The surface covered by this binder is a mostly helical patch of the ferric uptake regulation protein from Zetaproteobacteria. It offers a leucine and a tyrosine for nonpolar contact, along with small polar side chains and charges of both signs. The binder is a 69-residue miniprotein with two helices.

Target sequence: MNETSATSDQQSLLRKHGMKATPQRLAIARLLLAKPTHTTAQQLCEQLKPDFPSISQNTVYLTLASFEESGLLRRLCADGKTIFDSNITPHHHGLCRACGVIEDIPETKKTVRPEVLQQWHIEHHTLTWTGLCPACSIA

Starting binder: NKLKKRLLKKLQRFLDFFDDAYDEFVREYLRENGGSSVDHEEIEREFAKFVSDENREYNRLFRIYMRLQ

Co-folded model of the target and the binder:
């Protein structure tokens, strides 16, 4: 797809989910939904300030919350912070408790649904491995 | 839950309102002040004054929404 078609696709995506395709929302969608990304609202707000000097962290958070409600993002809590994850495919995480780096780990084997949950409507599952990344563990 | 979703929707409508109001405000400001040479920071400050009541309500609802998280 060319760049013009990708931009039109993101406008249509936002409108399909009941969101006006404002410049701020399109910028957030471009930065976050084009590839697997982990971000906080604060980090994304800082990335947006050069093009949107008056954007508030509240506006960014609400947009991310709307994306999550629409199934375009998932939420991950790490060290008391809310981290938004644009990879909605089945996967796991490695989290470094020292530096905060997050690694996506593809789920290569089908997860067997536990028998106790066979009657449930499961929306997603995830596994997080917490520890020290190589850089932090070498110290 | 239903309250959290309704608040999120209402807050998104405020964002739509601010976007629409900003576009109209900029058009009127440029018409009154001579076109394209105007300081964007001044426009932002004047717009903030223009919608101060709406922004106060938005911030109040945002705080309620955040307590439901």
């Amino acid at each position: 797809m060319n760049e013009t078609s990708a931009t039109s696709d993101q406008q249509s995506l936002l409108r399909k989910h009941g969101m006006k395709a404002t410049p701020q929302r399109l910028a957030i969608a471009r930065l976050l939904l084009a590839k697997p990304t982990h971000t906080t609202a604060q980090q994304l707000c800082e990335q947006l300030k050069p093009d949107f000097p008056s954007i508030s962290q509240n506006t960014v958070y609400l947009t991310l919350a709307s994306f999550e409600e629409s199934g375009l993002l998932r939420r991950l809590c790490a060290d008391g912070k809310t981290i938004f994850d644009s990879n909605i495919t089945p996967h796991h995480h490695g989290l470094c408790r020292a530096c905060g780096v997050i690694e996506d780990i593809p789920e290569t084997k089908k997860t067997v649904r536990p028998e106790v949950l066979q009657q449930w409507h499961i929306e997603h599952h995830t596994l997080t491995w917490t520890g020290l990344c190589p850089a932090c563990s070498i110290a | 839950n239903k309250l959290k979703k309704r608040l999120l929707k209402k807050l998104q409508r405020f964002l739509d309102f601010f976007d629409d109001a900003y576009d109209e405000f900029v058009r009127e400001y440029l018409r009154e002040n001579g076109g394209s040479s105007v300081d964007h920071e001044e426009i932002e400050r004047e717009f903030a004054k223009f919608v101060s009541d709406e922004n106060r309500e938005y911030n109040r609802l945002f705080r309620i929404y955040m307590r439901l998280q």

In the starting model, the binder's Leu11, Leu15, Tyr58, Phe62 and Tyr65 gather around the target's Leu62. The binder's Asp16 forms a salt bridge with target Arg25, its Asp19 and Asp20 with target Lys20, and its Lys5 with target Glu69.

All structures here are computer-generated, and every effect on binding is predicted from them rather than measured. Each candidate makes swaps in the parent sequence, meaning the best binder so far, and is compared with it.

## Candidate 1: positions 15 and 44

What does Leu15→Lys + Glu44→Leu do?

Prediction: Affinity is expected to be far lower, and the binder cannot be placed reliably. In the parent, Leu15 rests against the target's Thr59 and Leu62, while Glu44 hydrogen-bonds to target Ser54. Lysine brings a charge to a largely nonpolar contact, and leucine cannot make the side-chain hydrogen bond. Either could account for the drop.

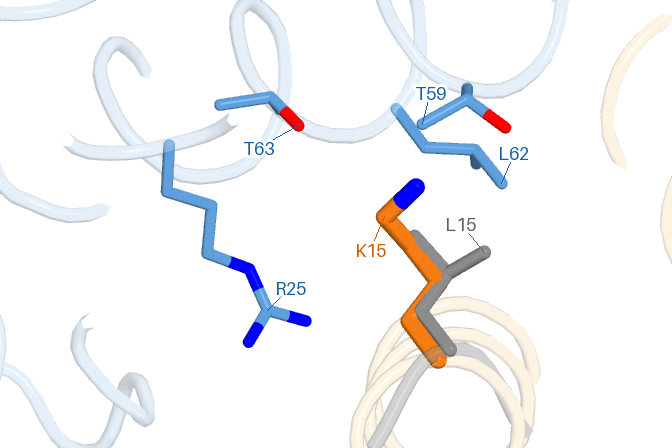
Leu15→Lys laid onto the parent's pose, with the old side chain gray, the new one orange, and target Arg25, Thr59, Leu62 and Thr63 blue. The close-ups each come from a single predicted structure, whose polar contacts are dashed; the text counts only contacts that most of the models share.

## Candidate 2: positions 5 and 41

How does Lys5→Arg + Glu41→Ala compare?

Prediction: It scores about level with the parent sequence, which stays. Arginine keeps the positive charge and, like lysine, lies against target Glu69 in a salt bridge. Position 41, on the second helix, has no lasting contact with the target before or after.

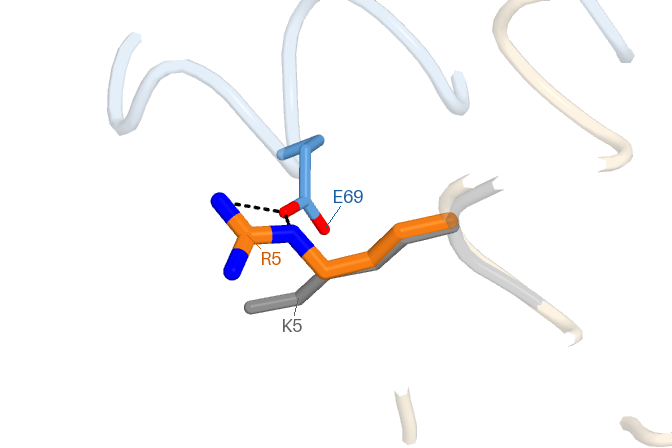
Lys5→Arg beside target Glu69.

## Candidate 3: positions 8 and 11

What happens with Leu8→Gln + Leu11→Ile?

Prediction: The modelled interaction gets much weaker, with no dependable bound arrangement. These first-helix leucines ordinarily meet the target's Ala65 and Leu62, respectively. Glutamine is more polar, and isoleucine branches closer to the backbone, so either may spoil a close nonpolar fit.

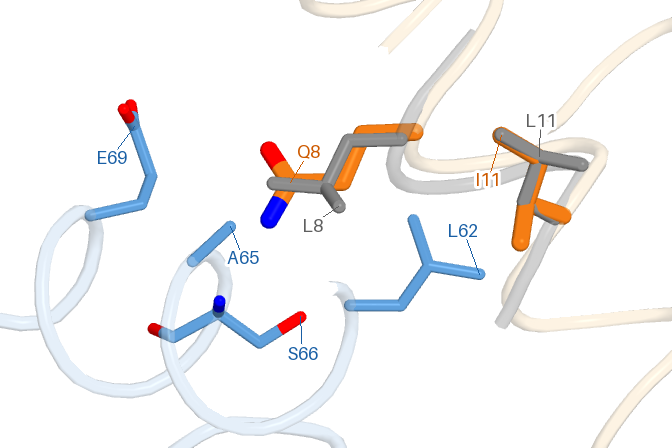
Leu8→Gln + Leu11→Ile overlaid on the parent's pose, with target Leu62, Ala65, Ser66 and Glu69.

## Candidate 4: positions 5 and 58

Where does Lys5→Arg + Tyr58→His land?

Prediction: This candidate comes out ahead and becomes the parent sequence. Arg5 keeps the salt bridge to target Glu69, while the smaller His58 only grazes target Leu62, where tyrosine sat snugly. The level result of candidate 2, which also has Arg5, hints that histidine matters, but neither swap is tested alone. The contacts do not explain the gain.

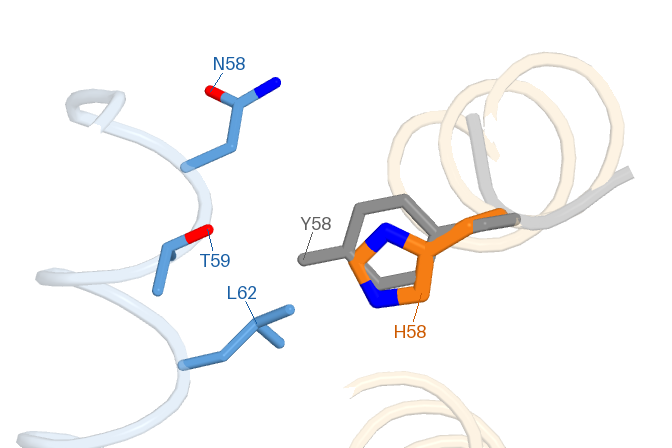
Tyr58→His near target Asn58, Thr59 and Leu62.

## Candidate 5: positions 19 and 20

What follows from Asp19→Glu + Asp20→Ile?

Prediction: It scores far below the parent. Both aspartates pair with target Lys20, and both salt bridges disappear. The longer Glu19 instead hydrogen-bonds to target Thr22 and touches Gln24, while Ile20 hardly reaches the lysine. The new contacts, including a closer fit of binder Arg5 against target Glu69, apparently cannot make up for the lost charge pairing.

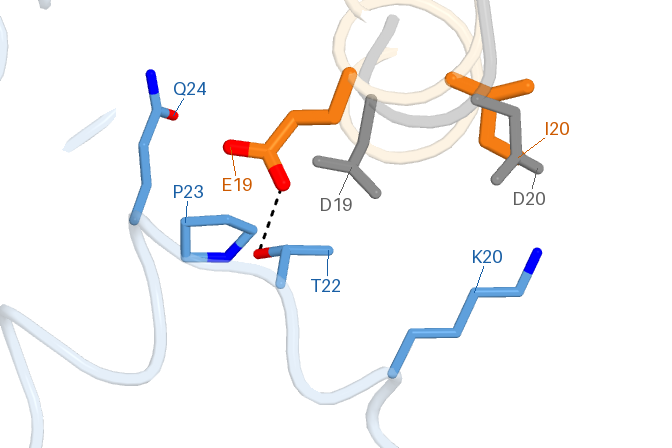
Asp19→Glu + Asp20→Ile with target Lys20, Thr22, Pro23 and Gln24.

## Candidate 6: positions 11 and 59

How does the binder respond to Leu11→Tyr + Asn59→Tyr?

Prediction: Computed affinity is much lower, and the binder's placement becomes uncertain. In the parent, Leu11 sits against target Leu62 and Asn59 just brushes target Asn58. Bulky aromatic rings may crowd these sites, though without a trustworthy structure that remains a guess.

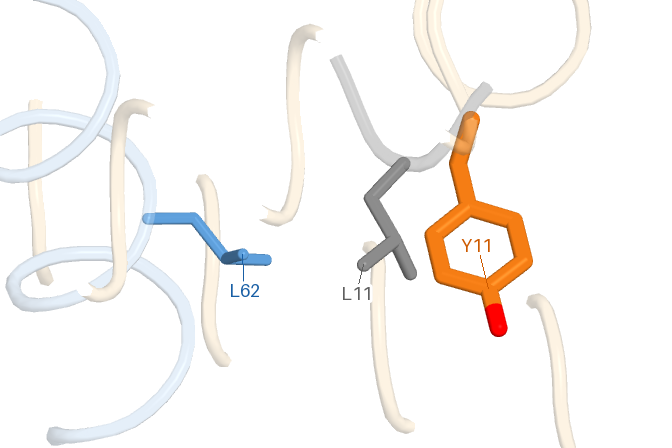
Leu11→Tyr superimposed on the parent's pose beside target Leu62.

## Candidate 7: positions 40 and 65

What is the effect of His40→Gln + Tyr65→Phe?

Prediction: The modelled interaction is essentially unchanged, and neither swap is kept. Without the hydroxyl, the ring at 65 still meets target Leu62 and also reaches Tyr61. Binder Phe62 loses its own contact with that tyrosine, a possible trade-off, while Arg5 settles against target Glu69. Position 40 makes no consistent contact either way.

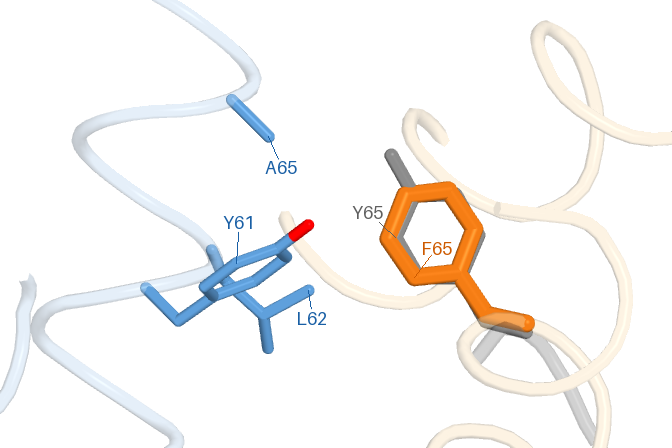
Tyr65→Phe with target Tyr61, Leu62 and Ala65.

## Candidate 8: positions 16 and 19

How does Asp16→Gly + Asp19→Ala fare?

Prediction: It comes out far behind, and no convincing complex emerges. The swaps remove the acidic groups that pair with the target's Arg25 and Lys20. Glycine also tends to destabilize helices, so lost attraction and a looser first helix are both plausible causes.

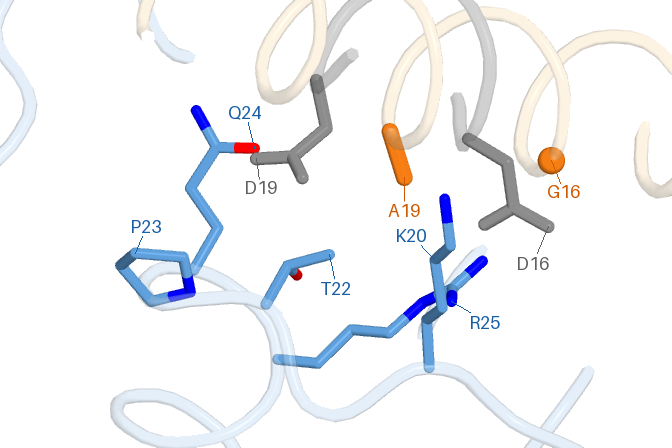
Asp16→Gly + Asp19→Ala near target Lys20, Thr22 and Arg25.

## Candidate 9: positions 12 and 14

What comes of Gln12→Met + Phe14→Leu?

Prediction: Modelled affinity is higher, and both swaps enter the parent sequence. Gln12 hydrogen-bonds to the target's Arg25, Ser66 and Leu62 backbone. Met12 gives up those bonds and lies against Leu62 and Ser66. Elsewhere, binder Arg5 fits closer to target Glu69, and binder Phe62 leaves target Tyr61.

A flexible, nonpolar side chain may suit this spot because it can be buried without stripping water from an amide. Position 14 has no regular target contact, but an indirect contribution from its swap cannot be excluded.

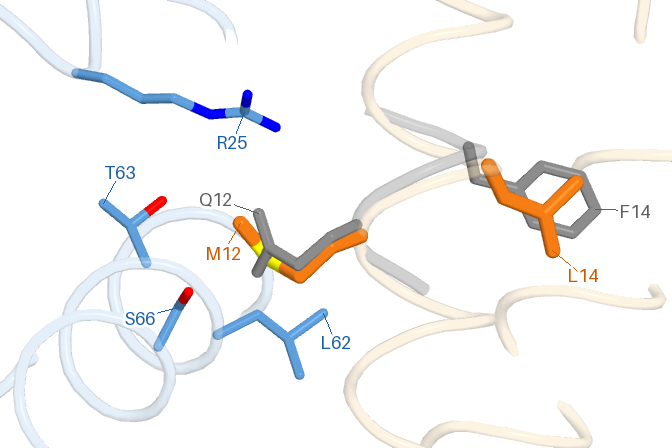
Gln12→Met + Phe14→Leu with target Arg25, Leu62, Thr63 and Ser66.

## Candidate 10: positions 37 and 67

What does Ser37→Asn + Arg67→Pro bring?

Prediction: The result is roughly a tie, so the parent stands. Neither position 37 in the loop nor 67 late in the second helix steadily engages the target, although binder Gln69 gains a contact with target Tyr61. Proline usually disrupts a helix, but may be tolerated so near the chain's end.

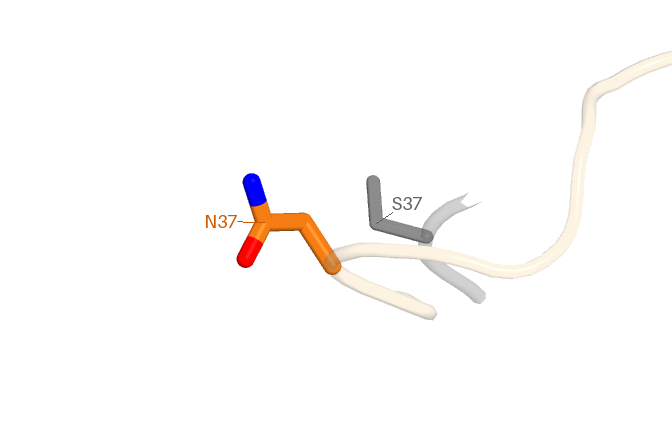
Ser37→Asn, with no target residue near enough to show.

## Candidate 11: positions 36 and 65

How does Ser36→Gly + Tyr65→Phe score?

Prediction: It is about even with the parent and is not carried forward. Phe65 touches the target's Tyr61 and Ala65 as well as Leu62, while binder Asp19 slips away from target Thr22. Loop position 36 stays out of the interface. The ring's broader contact brings no evident net benefit.

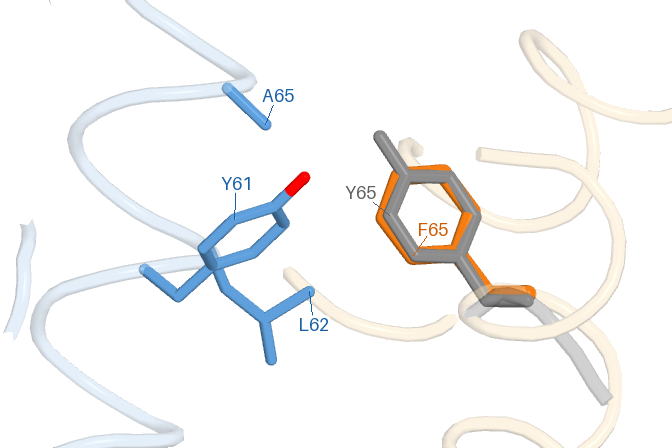
Tyr65→Phe beside target Tyr61, Leu62 and Ala65.

## Candidate 12: positions 33 and 65

What about Asn33→Tyr + Tyr65→Phe?

Prediction: Expected affinity hardly moves, and the parent is retained. Phe65 again extends from target Leu62 to Tyr61 and Ala65, this time with no contact lost elsewhere, so a trade-off cannot be the whole explanation. Neither residue at 33, in the first helix, holds on to the target.

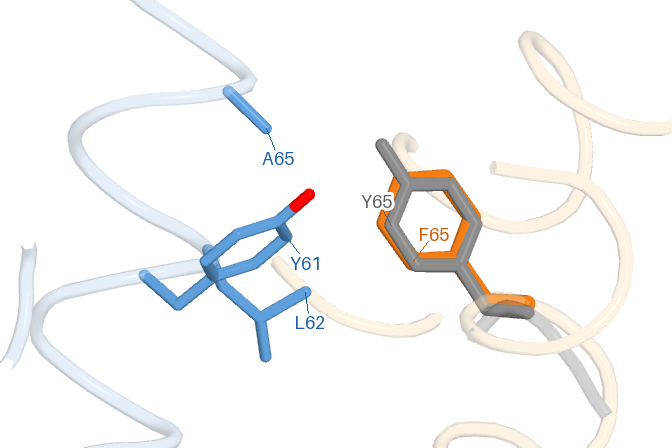
Tyr65→Phe shown with Tyr61, Leu62 and Ala65 of the target.

## Candidate 13: positions 15 and 62

Where does Leu15→Ser + Phe62→Tyr leave the binder?

Prediction: It falls far behind the parent. Binder Tyr62 keeps the ring's contacts with target Asn58 and Leu62 and adds a hydrogen bond to that asparagine, while binder Leu8 gains contact with target Ser66. However, the small, polar Ser15 loses target Leu62 and merely skims Arg25, and binder Asp19 parts from target Lys20 and Thr22.

Losing Leu15 is a reasonable suspect, since candidate 1 also replaces it and drops sharply, but each case includes a second swap.

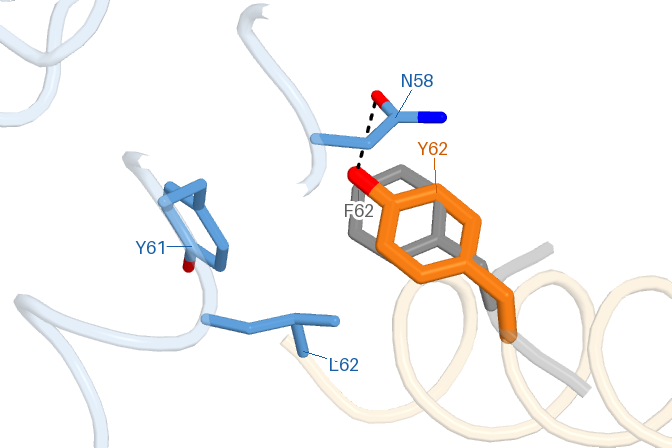
Binder Phe62→Tyr with target Asn58, Tyr61 and Leu62.

## Candidate 14: positions 26 and 33

How does Val26→Ser + Asn33→Tyr turn out?

Prediction: The modelled interaction is about as strong as before, leaving the parent in place. Both positions lie in the first helix and lack persistent target contacts with either side chain, which probably explains the tolerance.

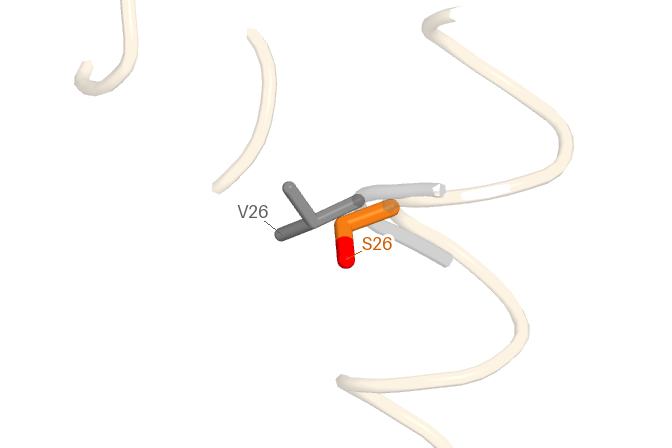
Val26→Ser, with no target residue within drawing range.

## Candidate 15: positions 12 and 20

What results from Met12→Phe + Asp20→Gln?

Prediction: Computed affinity is far lower, and the binding geometry is unresolved. A rigid ring may not fit where methionine lies along the target's Leu62 and Ser66. Neutral glutamine also cannot replace the salt bridge from binder Asp20 to target Lys20. The two effects cannot be separated here.

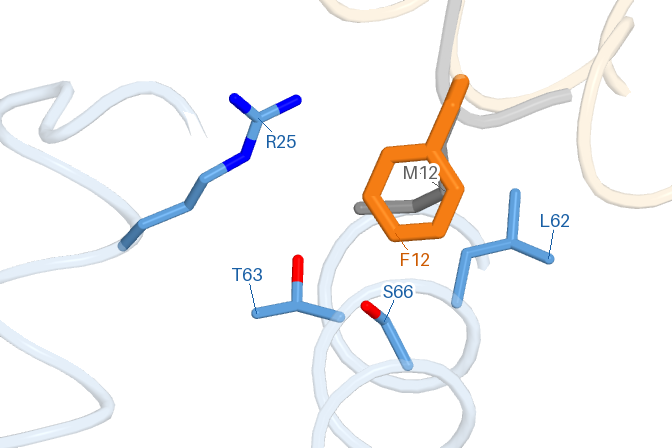
Met12→Phe near target Arg25, Leu62, Thr63 and Ser66.

## Candidate 16: positions 3 and 65

How does Leu3→Arg + Tyr65→Phe stand against the parent?

Prediction: It scores much the same and is not adopted. Position 3 makes no sustained target contact as leucine or arginine. Phe65 keeps target Leu62 and adds Tyr61 and Ala65, while binder Asp19 loses touch with target Thr22. The hydroxyl at 65 appears dispensable.

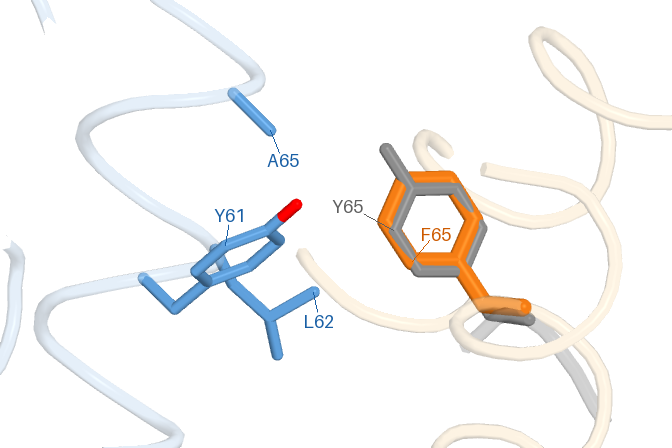
Tyr65→Phe alongside target Tyr61, Leu62 and Ala65.

## The resulting binder

The best design overall is candidate 9: NKLKRRLLKKLMRLLDFFDDAYDEFVREYLRENGGSSVDHEEIEREFAKFVSDENREHNRLFRIYMRLQ

It carries Lys5→Arg + Gln12→Met + Phe14→Leu + Tyr58→His and comes out far ahead of the starting binder in the prediction. Its interface is modelled with confidence and includes a hydrogen bond from binder Gln69 to target Arg75.

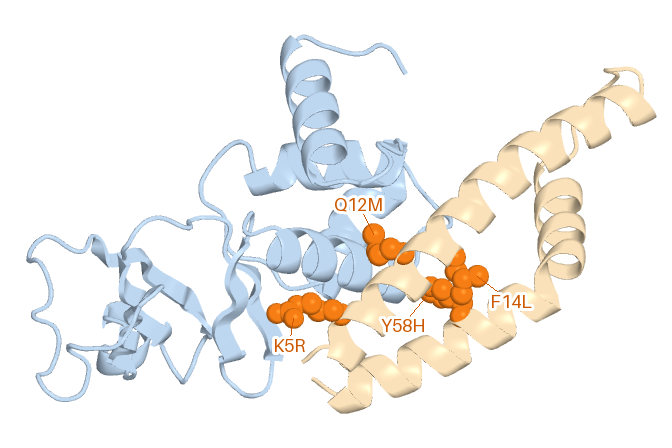
The whole final complex, with the target pale blue, the binder pale orange, and side chains that differ from the start as orange spheres.

## What this target wants

The predictions favor a nonpolar cluster around target Leu62, supplied by the binder's Leu11, Met12, Leu15, Phe62 and Tyr65. Binder Leu8 and Met66 extend it over target Ala65 and Tyr61. The first helix seems to suit leucines and a flexible methionine, while position 65 accepts either tyrosine or phenylalanine. Close contact from position 58 appears unnecessary.

They also favor complementary charges on either side: aspartates at binder positions 16, 19 and 20 facing target Arg25 and Lys20, and arginine or lysine at position 5 facing target Glu69, although only positive residues are tried there.

Because the swaps come in pairs, the warnings for individual positions are inferences. The predictions argue against polar or charged residues at binder positions 8 and 15, isoleucine or tyrosine at 11, phenylalanine at 12, and removing charge from the aspartate cluster. Swaps away from the interface mostly leave predicted affinity unchanged, and an added hydrogen bond is no assurance of a gain when nonpolar contacts or salt bridges are lost along the way.